# Substitutions in a nanobody modelled against CsbD

The target was general stress protein CsbD from Chitinophagaceae: MKKDLWKLDIEQLQTLYRDENKELENRLLSGSSWEDVSDLRHQIGELSTVIYKKLNASHFDHPAEKSRRNE

The starting binder was this nanobody, numbered sequentially along its chain: QVQLQESGGGLVQAGGSLRLSCAASGTIDDIYSMGWYRQAPGKEREFVATIPNLGITNYADSVKGRFTISRDNAKNTVYLQMNSLKPEDTAVYYCAVITISSRVSGKAGPYWGQGTQVTVSS

The predicted pose of the binder on its target:
């Protein structure tokens, strides 16, 4: 069952990424092909996209960036 | 086609530090992740740490807070900084690299290094 990844916070997303990426890496290191892990690869890709977009938004909203004193 | 060269192992006293390096060379496609695994005598190889392209690192519970994985993408090199070493960390440490490739001339990973010995004396 797919979760709405956009509702998760960054720590939850990174935890999910670590767990799923570890499983992907374990399967590949054990001899699975990229085709065998295609569903897992797709899920990790969606996670990566959401994490990237949230980190960029967080950086723009970071208190130091809002202050702009150093720029 | 991909060669892995590990370095930085050795003998160190408990509480000490070592830094491992693994440089990937040869015909290198896109690297998906780089990581470290270890095997003590009589035990199965175990996960230590990985760093994928996204940079979200993952560590075994036994090394969290003591070990730090990093990579230099320009050099295709992964590092493992090992601090507060314990005798239980004694093992051969293996570099692993996972590539993404469908090119005819190259194999999709994984690739394993030959290992570097880390010995932590009490």

All complexes were modelled, and the binding outcomes drawn from them are predictions rather than measurements.

## 1. N58->Y

The first candidate carried N58->Y in CDR2, where the asparagine lay against target R18 and hydrogen-bonded to its backbone. Predicted affinity fell sharply from the starting baseline. No reliable binding pose emerged, perhaps because the bulky ring could not reproduce the amide's close approach to the backbone.

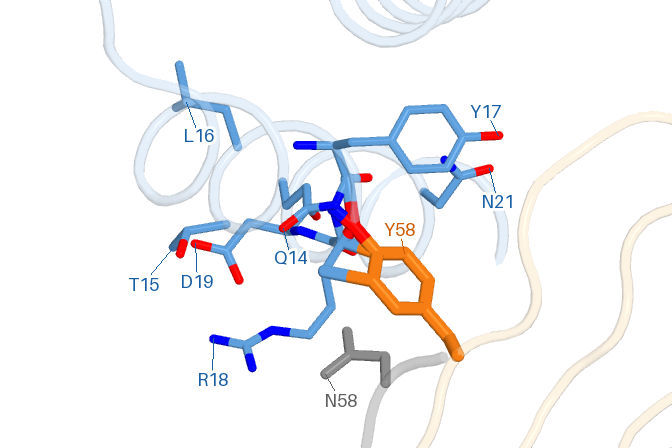
N58->Y near target Y17, R18 and N21, with the old side chain gray, the new one orange and target residues blue. The close-ups each come from a single predicted structure, whose polar contacts are dashed; a bond that most other predictions lack is treated as absent in the text.

## 2. T57->N

T57->N altered a CDR2 residue whose backbone hydrogen-bonded to target R18. It was predicted to impair binding severely, and the binder's placement became uncertain. Asparagine keeps the same backbone atoms, so threonine's branched side chain may have helped hold the loop in shape.

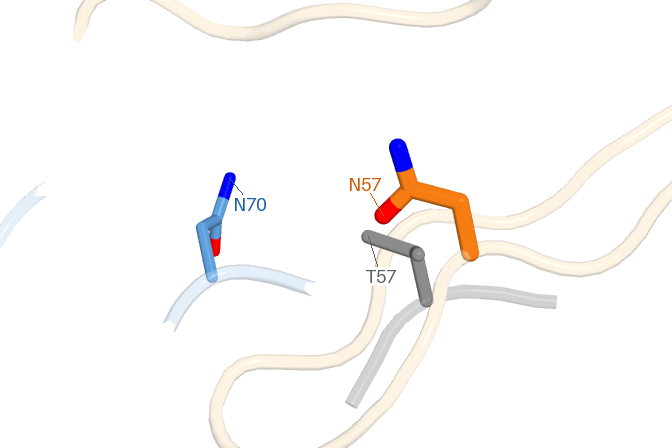
T57->N, shown with target N70.

## 3. P52->A and I98->A

P52->A shortened a CDR2 contact with target Y17, and I98->A trimmed a CDR3 side chain touching target E25, L28, L29 and W34. The pair was expected to hurt greatly and gave no dependable complex. Lost nonpolar surface was a plausible cause, though the two effects could not be separated.

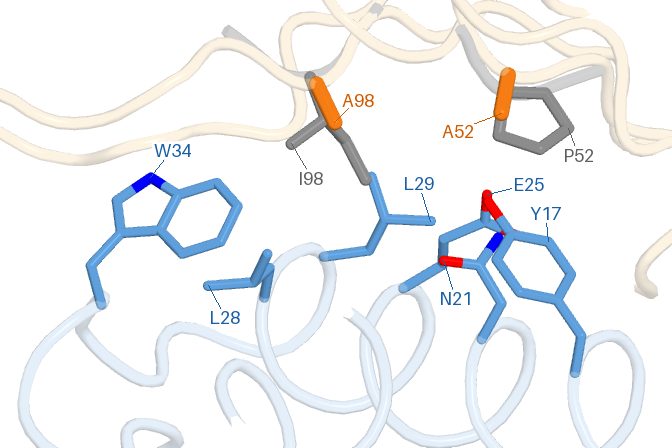
P52->A and I98->A laid onto the baseline pose, near target Y17, E25, L28, L29 and W34.

## 4. Y32->F

In CDR1, Y32->F removed the hydroxyl from a tyrosine that hydrogen-bonded to target N21 and rested against N21, L24 and W34. Predicted affinity fell steeply, with no trustworthy pose. Since the ring remained, the missing hydrogen bond was the likeliest explanation.

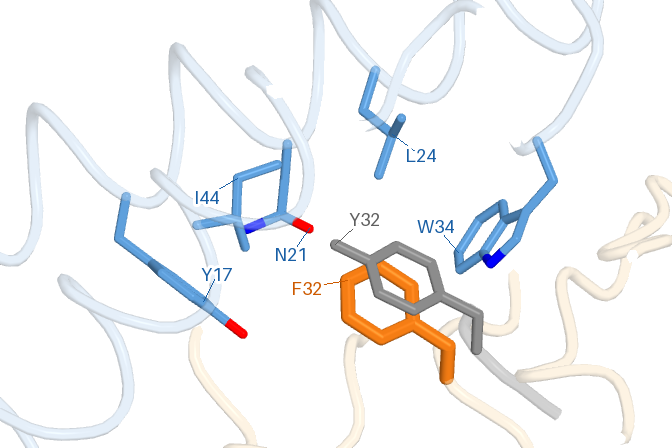
Y32->F beside target N21, L24 and W34.

## 5. I98->P

I98->P replaced the isoleucine lying across target E25, L28, L29 and W34. This substitution was predicted to impair binding heavily, leaving the docking unresolved. Proline reaches less far and lacks a backbone NH, so it may have disturbed both the packing and the base of CDR3.

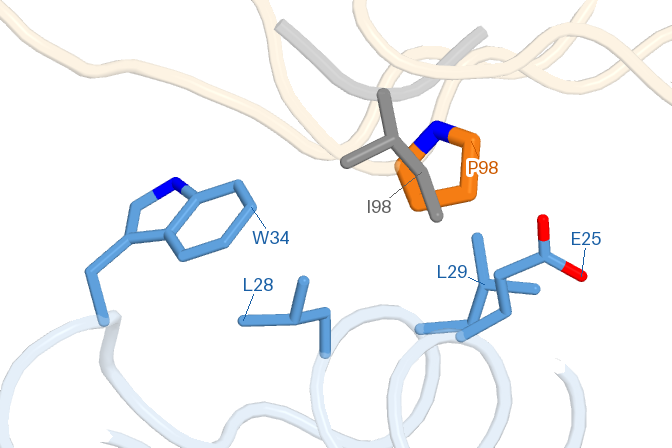
I98->P laid onto the baseline pose, near target E25, L28, L29 and W34.

## 6. I100->V and P110->A

This candidate combined I100->V, at a contact with target W34, and P110->A, at a contact with target L28 and L29. Predicted affinity rose, and both CDR3 substitutions entered the baseline.

V100 still met target W34, while A110 retained only L29. Binder A96 gained contact with target L29, and binder A108 with W34. Meanwhile, target W34 lost its packing with binder Y32 and its hydrogen bond to the backbone of binder T99. The smaller residues may have let CDR3 settle differently on this hydrophobic patch.

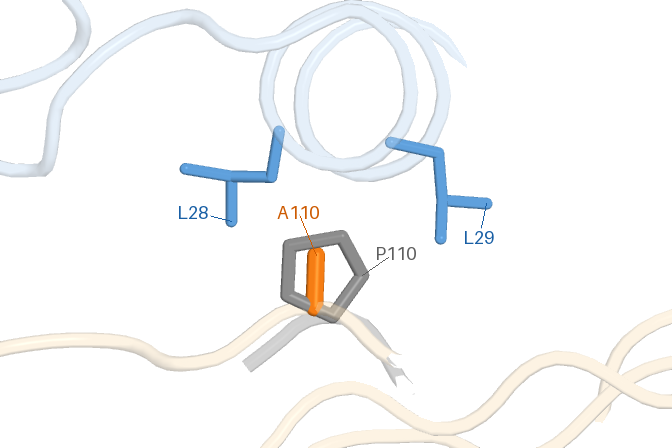
P110->A beside target L28 and L29.

## 7. I56->T

I56->T put a polar group into a CDR2 position that contacted target Q14, Y17, R18 and I51 in the new baseline. It was expected to hurt badly. The pose shifted and T56 made no lasting contact. Binder Y32 lost its packing on target N21, binder P52 left Y17, and the backbone bond from binder T57 to R18 disappeared. Isoleucine's nonpolar bulk probably steadied this whole side of the interface.

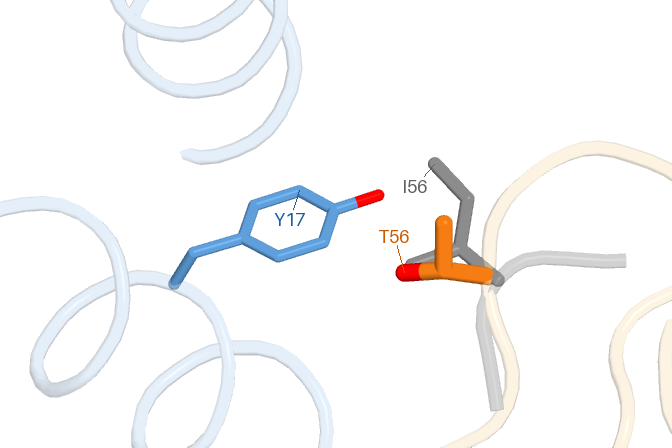
I56->T near target Y17, with the old binder laid onto the new pose.

## 8. V100->I and K107->P

V100->I restored isoleucine against target W34, while K107->P replaced a CDR3 lysine that only grazed the same residue. Predicted affinity was essentially unchanged, and the baseline stood. Both new residues met W34 much as their predecessors had, suggesting some tolerance in this stretch.

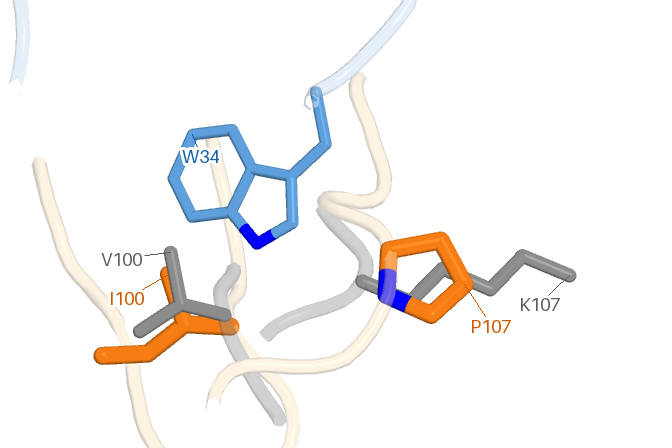
V100->I and K107->P around target W34.

## 9. L54->R and G106->F

L54->R introduced charge at a CDR2 leucine touching target Y17, S48 and I51, and G106->F enlarged a CDR3 residue at the fringe of target W34. Together they were predicted to impair binding drastically. No convincing pose was found. Either charge in a nonpolar contact or crowding of the loop could have been responsible.

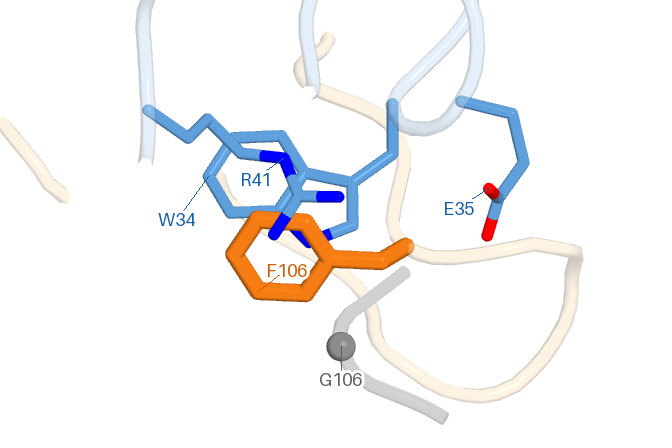
G106->F laid onto the baseline pose, near target W34, E35 and R41.

## 10. Y32->L

Y32->L exchanged the tyrosine that bonded to target N21 and touched N21 and L24 for an aliphatic residue. Predicted affinity fell. L32 met target W34 instead, while binder P52 lost target Y17 and binder T57 lost its backbone bond to R18. Like phenylalanine, leucine could not hydrogen-bond to N21, which probably accounted for both declines. The contacts did not establish why this one was milder.

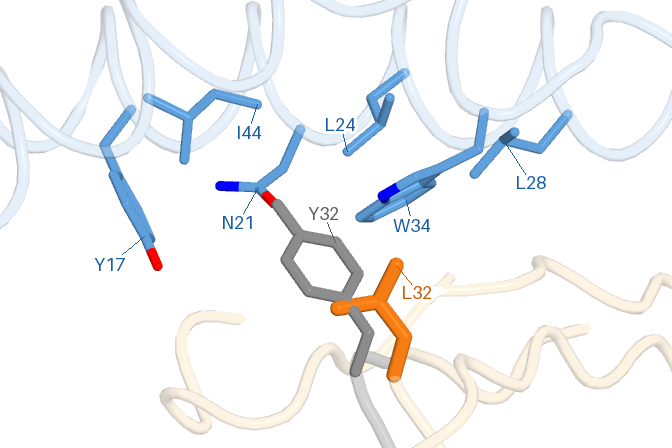
Y32->L among target N21, L24 and W34.

## 11. Y32->A and I56->L

Y32->A removed the ring and hydroxyl facing target N21 and L24, and I56->L moved the branch point of the side chain against target Q14, Y17, R18 and I51. The combination was expected to hurt severely and yielded no credible complex. Both positions had already proved sensitive, so either could have contributed.

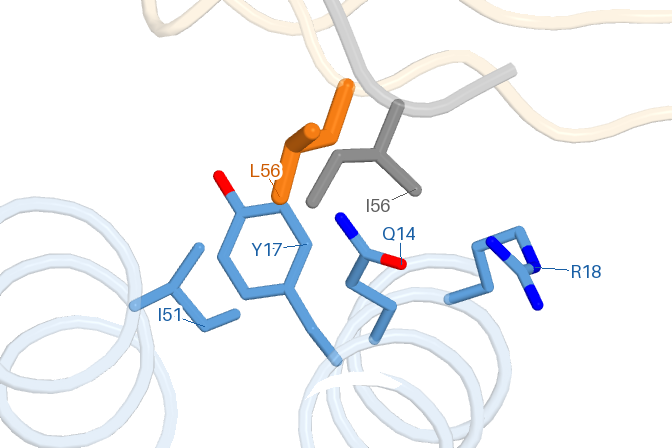
I56->L near target Q14, Y17, R18 and I51.

## 12. S105->G and K107->S

In CDR3, S105->G changed a serine with no persistent target contact, and K107->S shortened the lysine skimming target W34. The pair was predicted to improve binding, and this candidate became the baseline. G105 and S107 each only brushed W34, too little to explain the gain. Greater loop freedom or removal of the charge might have helped.

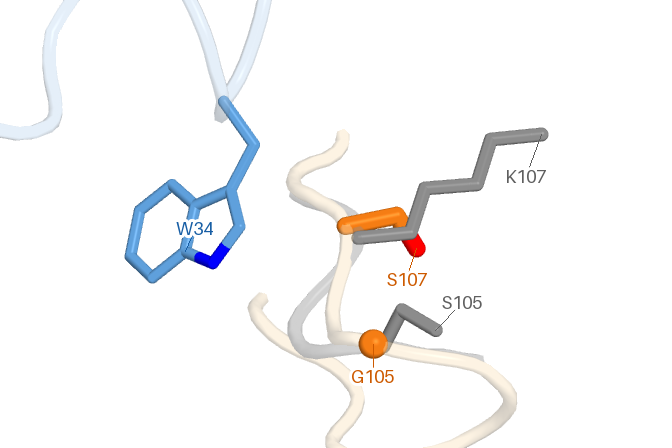
S105->G and K107->S near target W34.

## 13. S33->M and I56->L

S33->M replaced a CDR1 serine hydrogen-bonded to target E25, and I56->L again altered the contact with target Q14, Y17, R18 and I51. Predicted affinity fell far below the baseline. M33 touched E25 and L29 without the hydrogen bond, and L56 kept only R18. Binder Y32 lost both its bond and its packing with target N21, and binder P52 lost Y17. Added nonpolar contact apparently could not offset these losses, though neither substitution was isolated.

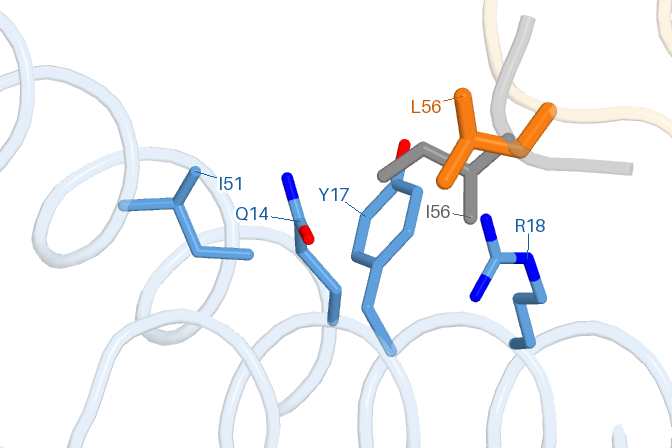
I56->L beside target Q14, Y17, R18 and I51.

## 14. T50->K and P52->K

T50->K and P52->K placed lysines in CDR2, where threonine had hydrogen-bonded to target E25 and proline had leaned on target Y17. They were expected to hurt substantially, and no pose could be assigned with confidence. Although lysine can pair with glutamate, these long side chains may not have fitted so close to the helix.

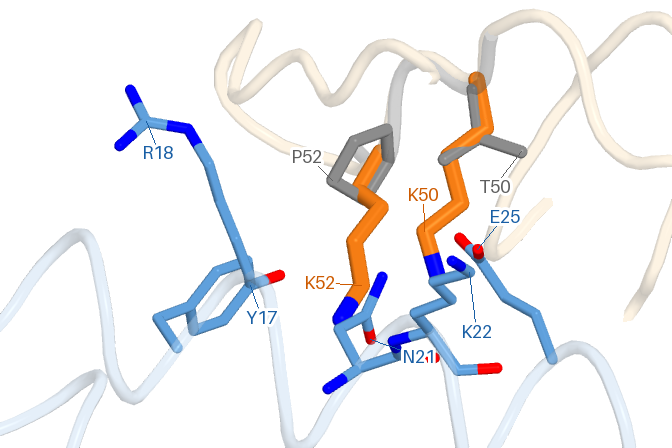
T50->K and P52->K laid onto the baseline pose, near target Y17, N21 and E25.

## 15. I98->V and V100->P

I98->V shortened the residue against target E25, L28 and L29, and V100->P constrained the backbone beside target W34. This candidate was predicted to impair binding. V98 exchanged E25 for W34, and P100 stayed on W34. Binder Y32 gained target W34 and binder P52 gained N21, but binder A108 lost L28 and W34. The two substitutions may have rearranged CDR3 into a poorer fit.

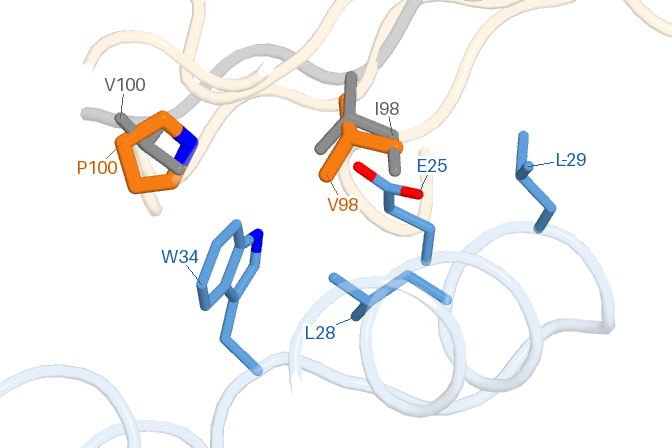
I98->V and V100->P near target E25, L28, L29 and W34.

## 16. V100->I

V100->I, this time alone, added a carbon to the side chain facing target W34. It was expected neither to help nor to hurt, so valine stayed. I100 kept the same contact. This equivalence suggested that candidate 6 owed more to P110->A, although the surrounding loop had since changed.

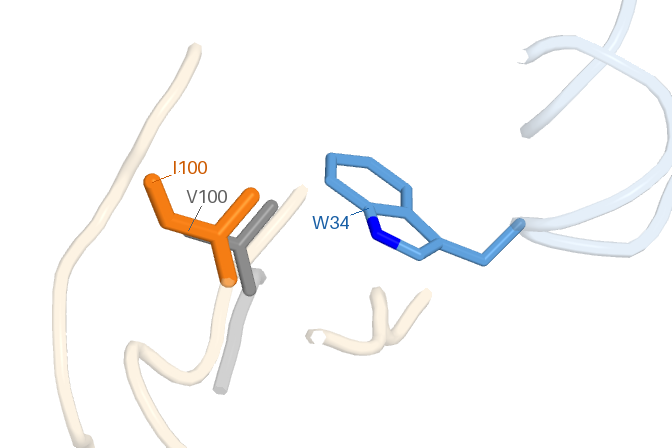
V100->I against target W34.

## 17. Y32->H and I56->T

Y32->H offered a smaller polar ring to target N21 and L24, while I56->T replaced the isoleucine against target Q14, Y17, R18 and I51. Predicted affinity fell markedly, and the model gave no firm pose. I56->T had been very damaging alone, so histidine's own effect remained unknown.

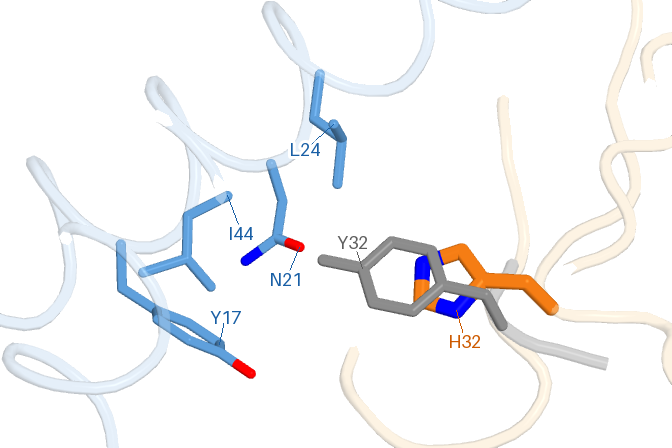
Y32->H near target Y17, N21 and L24.

## 18. T50->N and A110->G

T50->N changed a hydrogen-bond partner of target E25, and A110->G removed the methyl group touching target L29. A large fall in predicted affinity followed, with the binding orientation left uncertain. Asparagine may have presented its donor at the wrong angle, or glycine may have left CDR3 too loose.

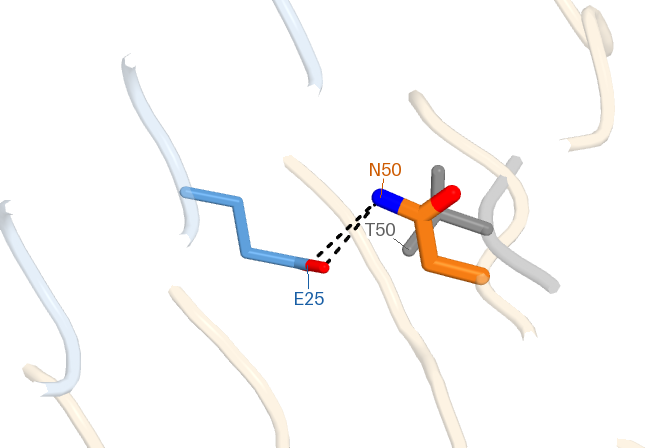
T50->N beside target E25.

## 19. L54->I

L54->I swapped the CDR2 leucine resting on target Y17 for its isomer. The substitution was predicted to improve binding and was kept. I54 still met Y17, so the contacts alone did not explain the gain. Branching nearer the backbone may have given a closer fit or a steadier loop.

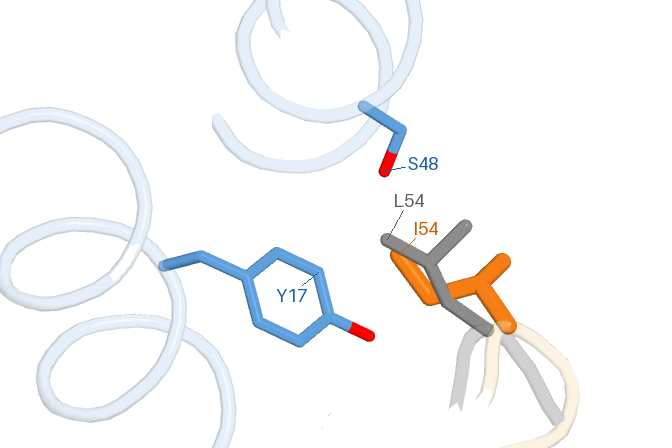
L54->I near target Y17 and S48.

## What the predictions favored

Candidate 19 was the best overall, with a confidently modelled interface and predicted affinity far above the start. It carried L54->I, I100->V, S105->G, K107->S and P110->A.

Its sequence was: QVQLQESGGGLVQAGGSLRLSCAASGTIDDIYSMGWYRQAPGKEREFVATIPNIGITNYADSVKGRFTISRDNAKNTVYLQMNSLKPEDTAVYYCAVITVSSRVGGSAGAYWGQGTQVTVSS

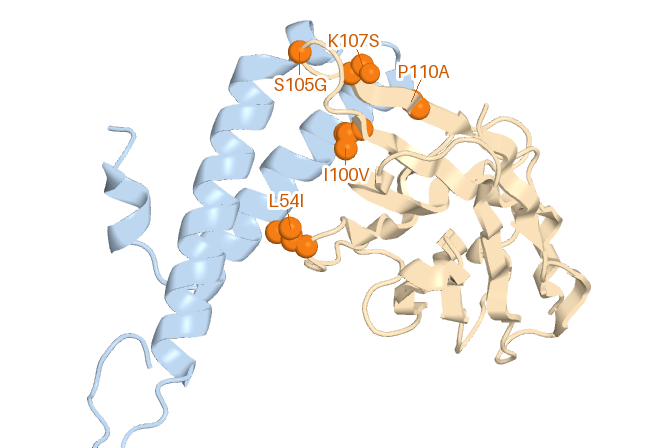
The final complex, with the target pale blue, the binder pale orange and side chains that differ from the start as orange spheres.

The predictions favored keeping the binder's polar contacts along the target helix: tyrosine at 32 for target N21, the short hydroxyl side chains of S33 and T50 for target E25, and T57 and N58 for target R18. Beside them, target Y17 was best served by the nonpolar binder residues P52, I54 and I56.

The target's hydrophobic patch of L28, L29 and W34 suited aliphatic binder residues: isoleucine at 98, valine or isoleucine at 100, and alanine at 96, 108 and 110. Binder framework residues Y37 and W112 also covered target L29, and F47 met target K22, though none of these was varied. The gains came from modest changes at binder 54 and in CDR3, including the small residues introduced together at 105 and 107.

The clearest changes to avoid in the binder were removing the Y32 hydroxyl, placing threonine at 56 or proline at 98, and replacing T57 with asparagine or N58 with tyrosine. Long, charged side chains in CDR2 also fared poorly in the predictions, although they were tested only in paired substitutions.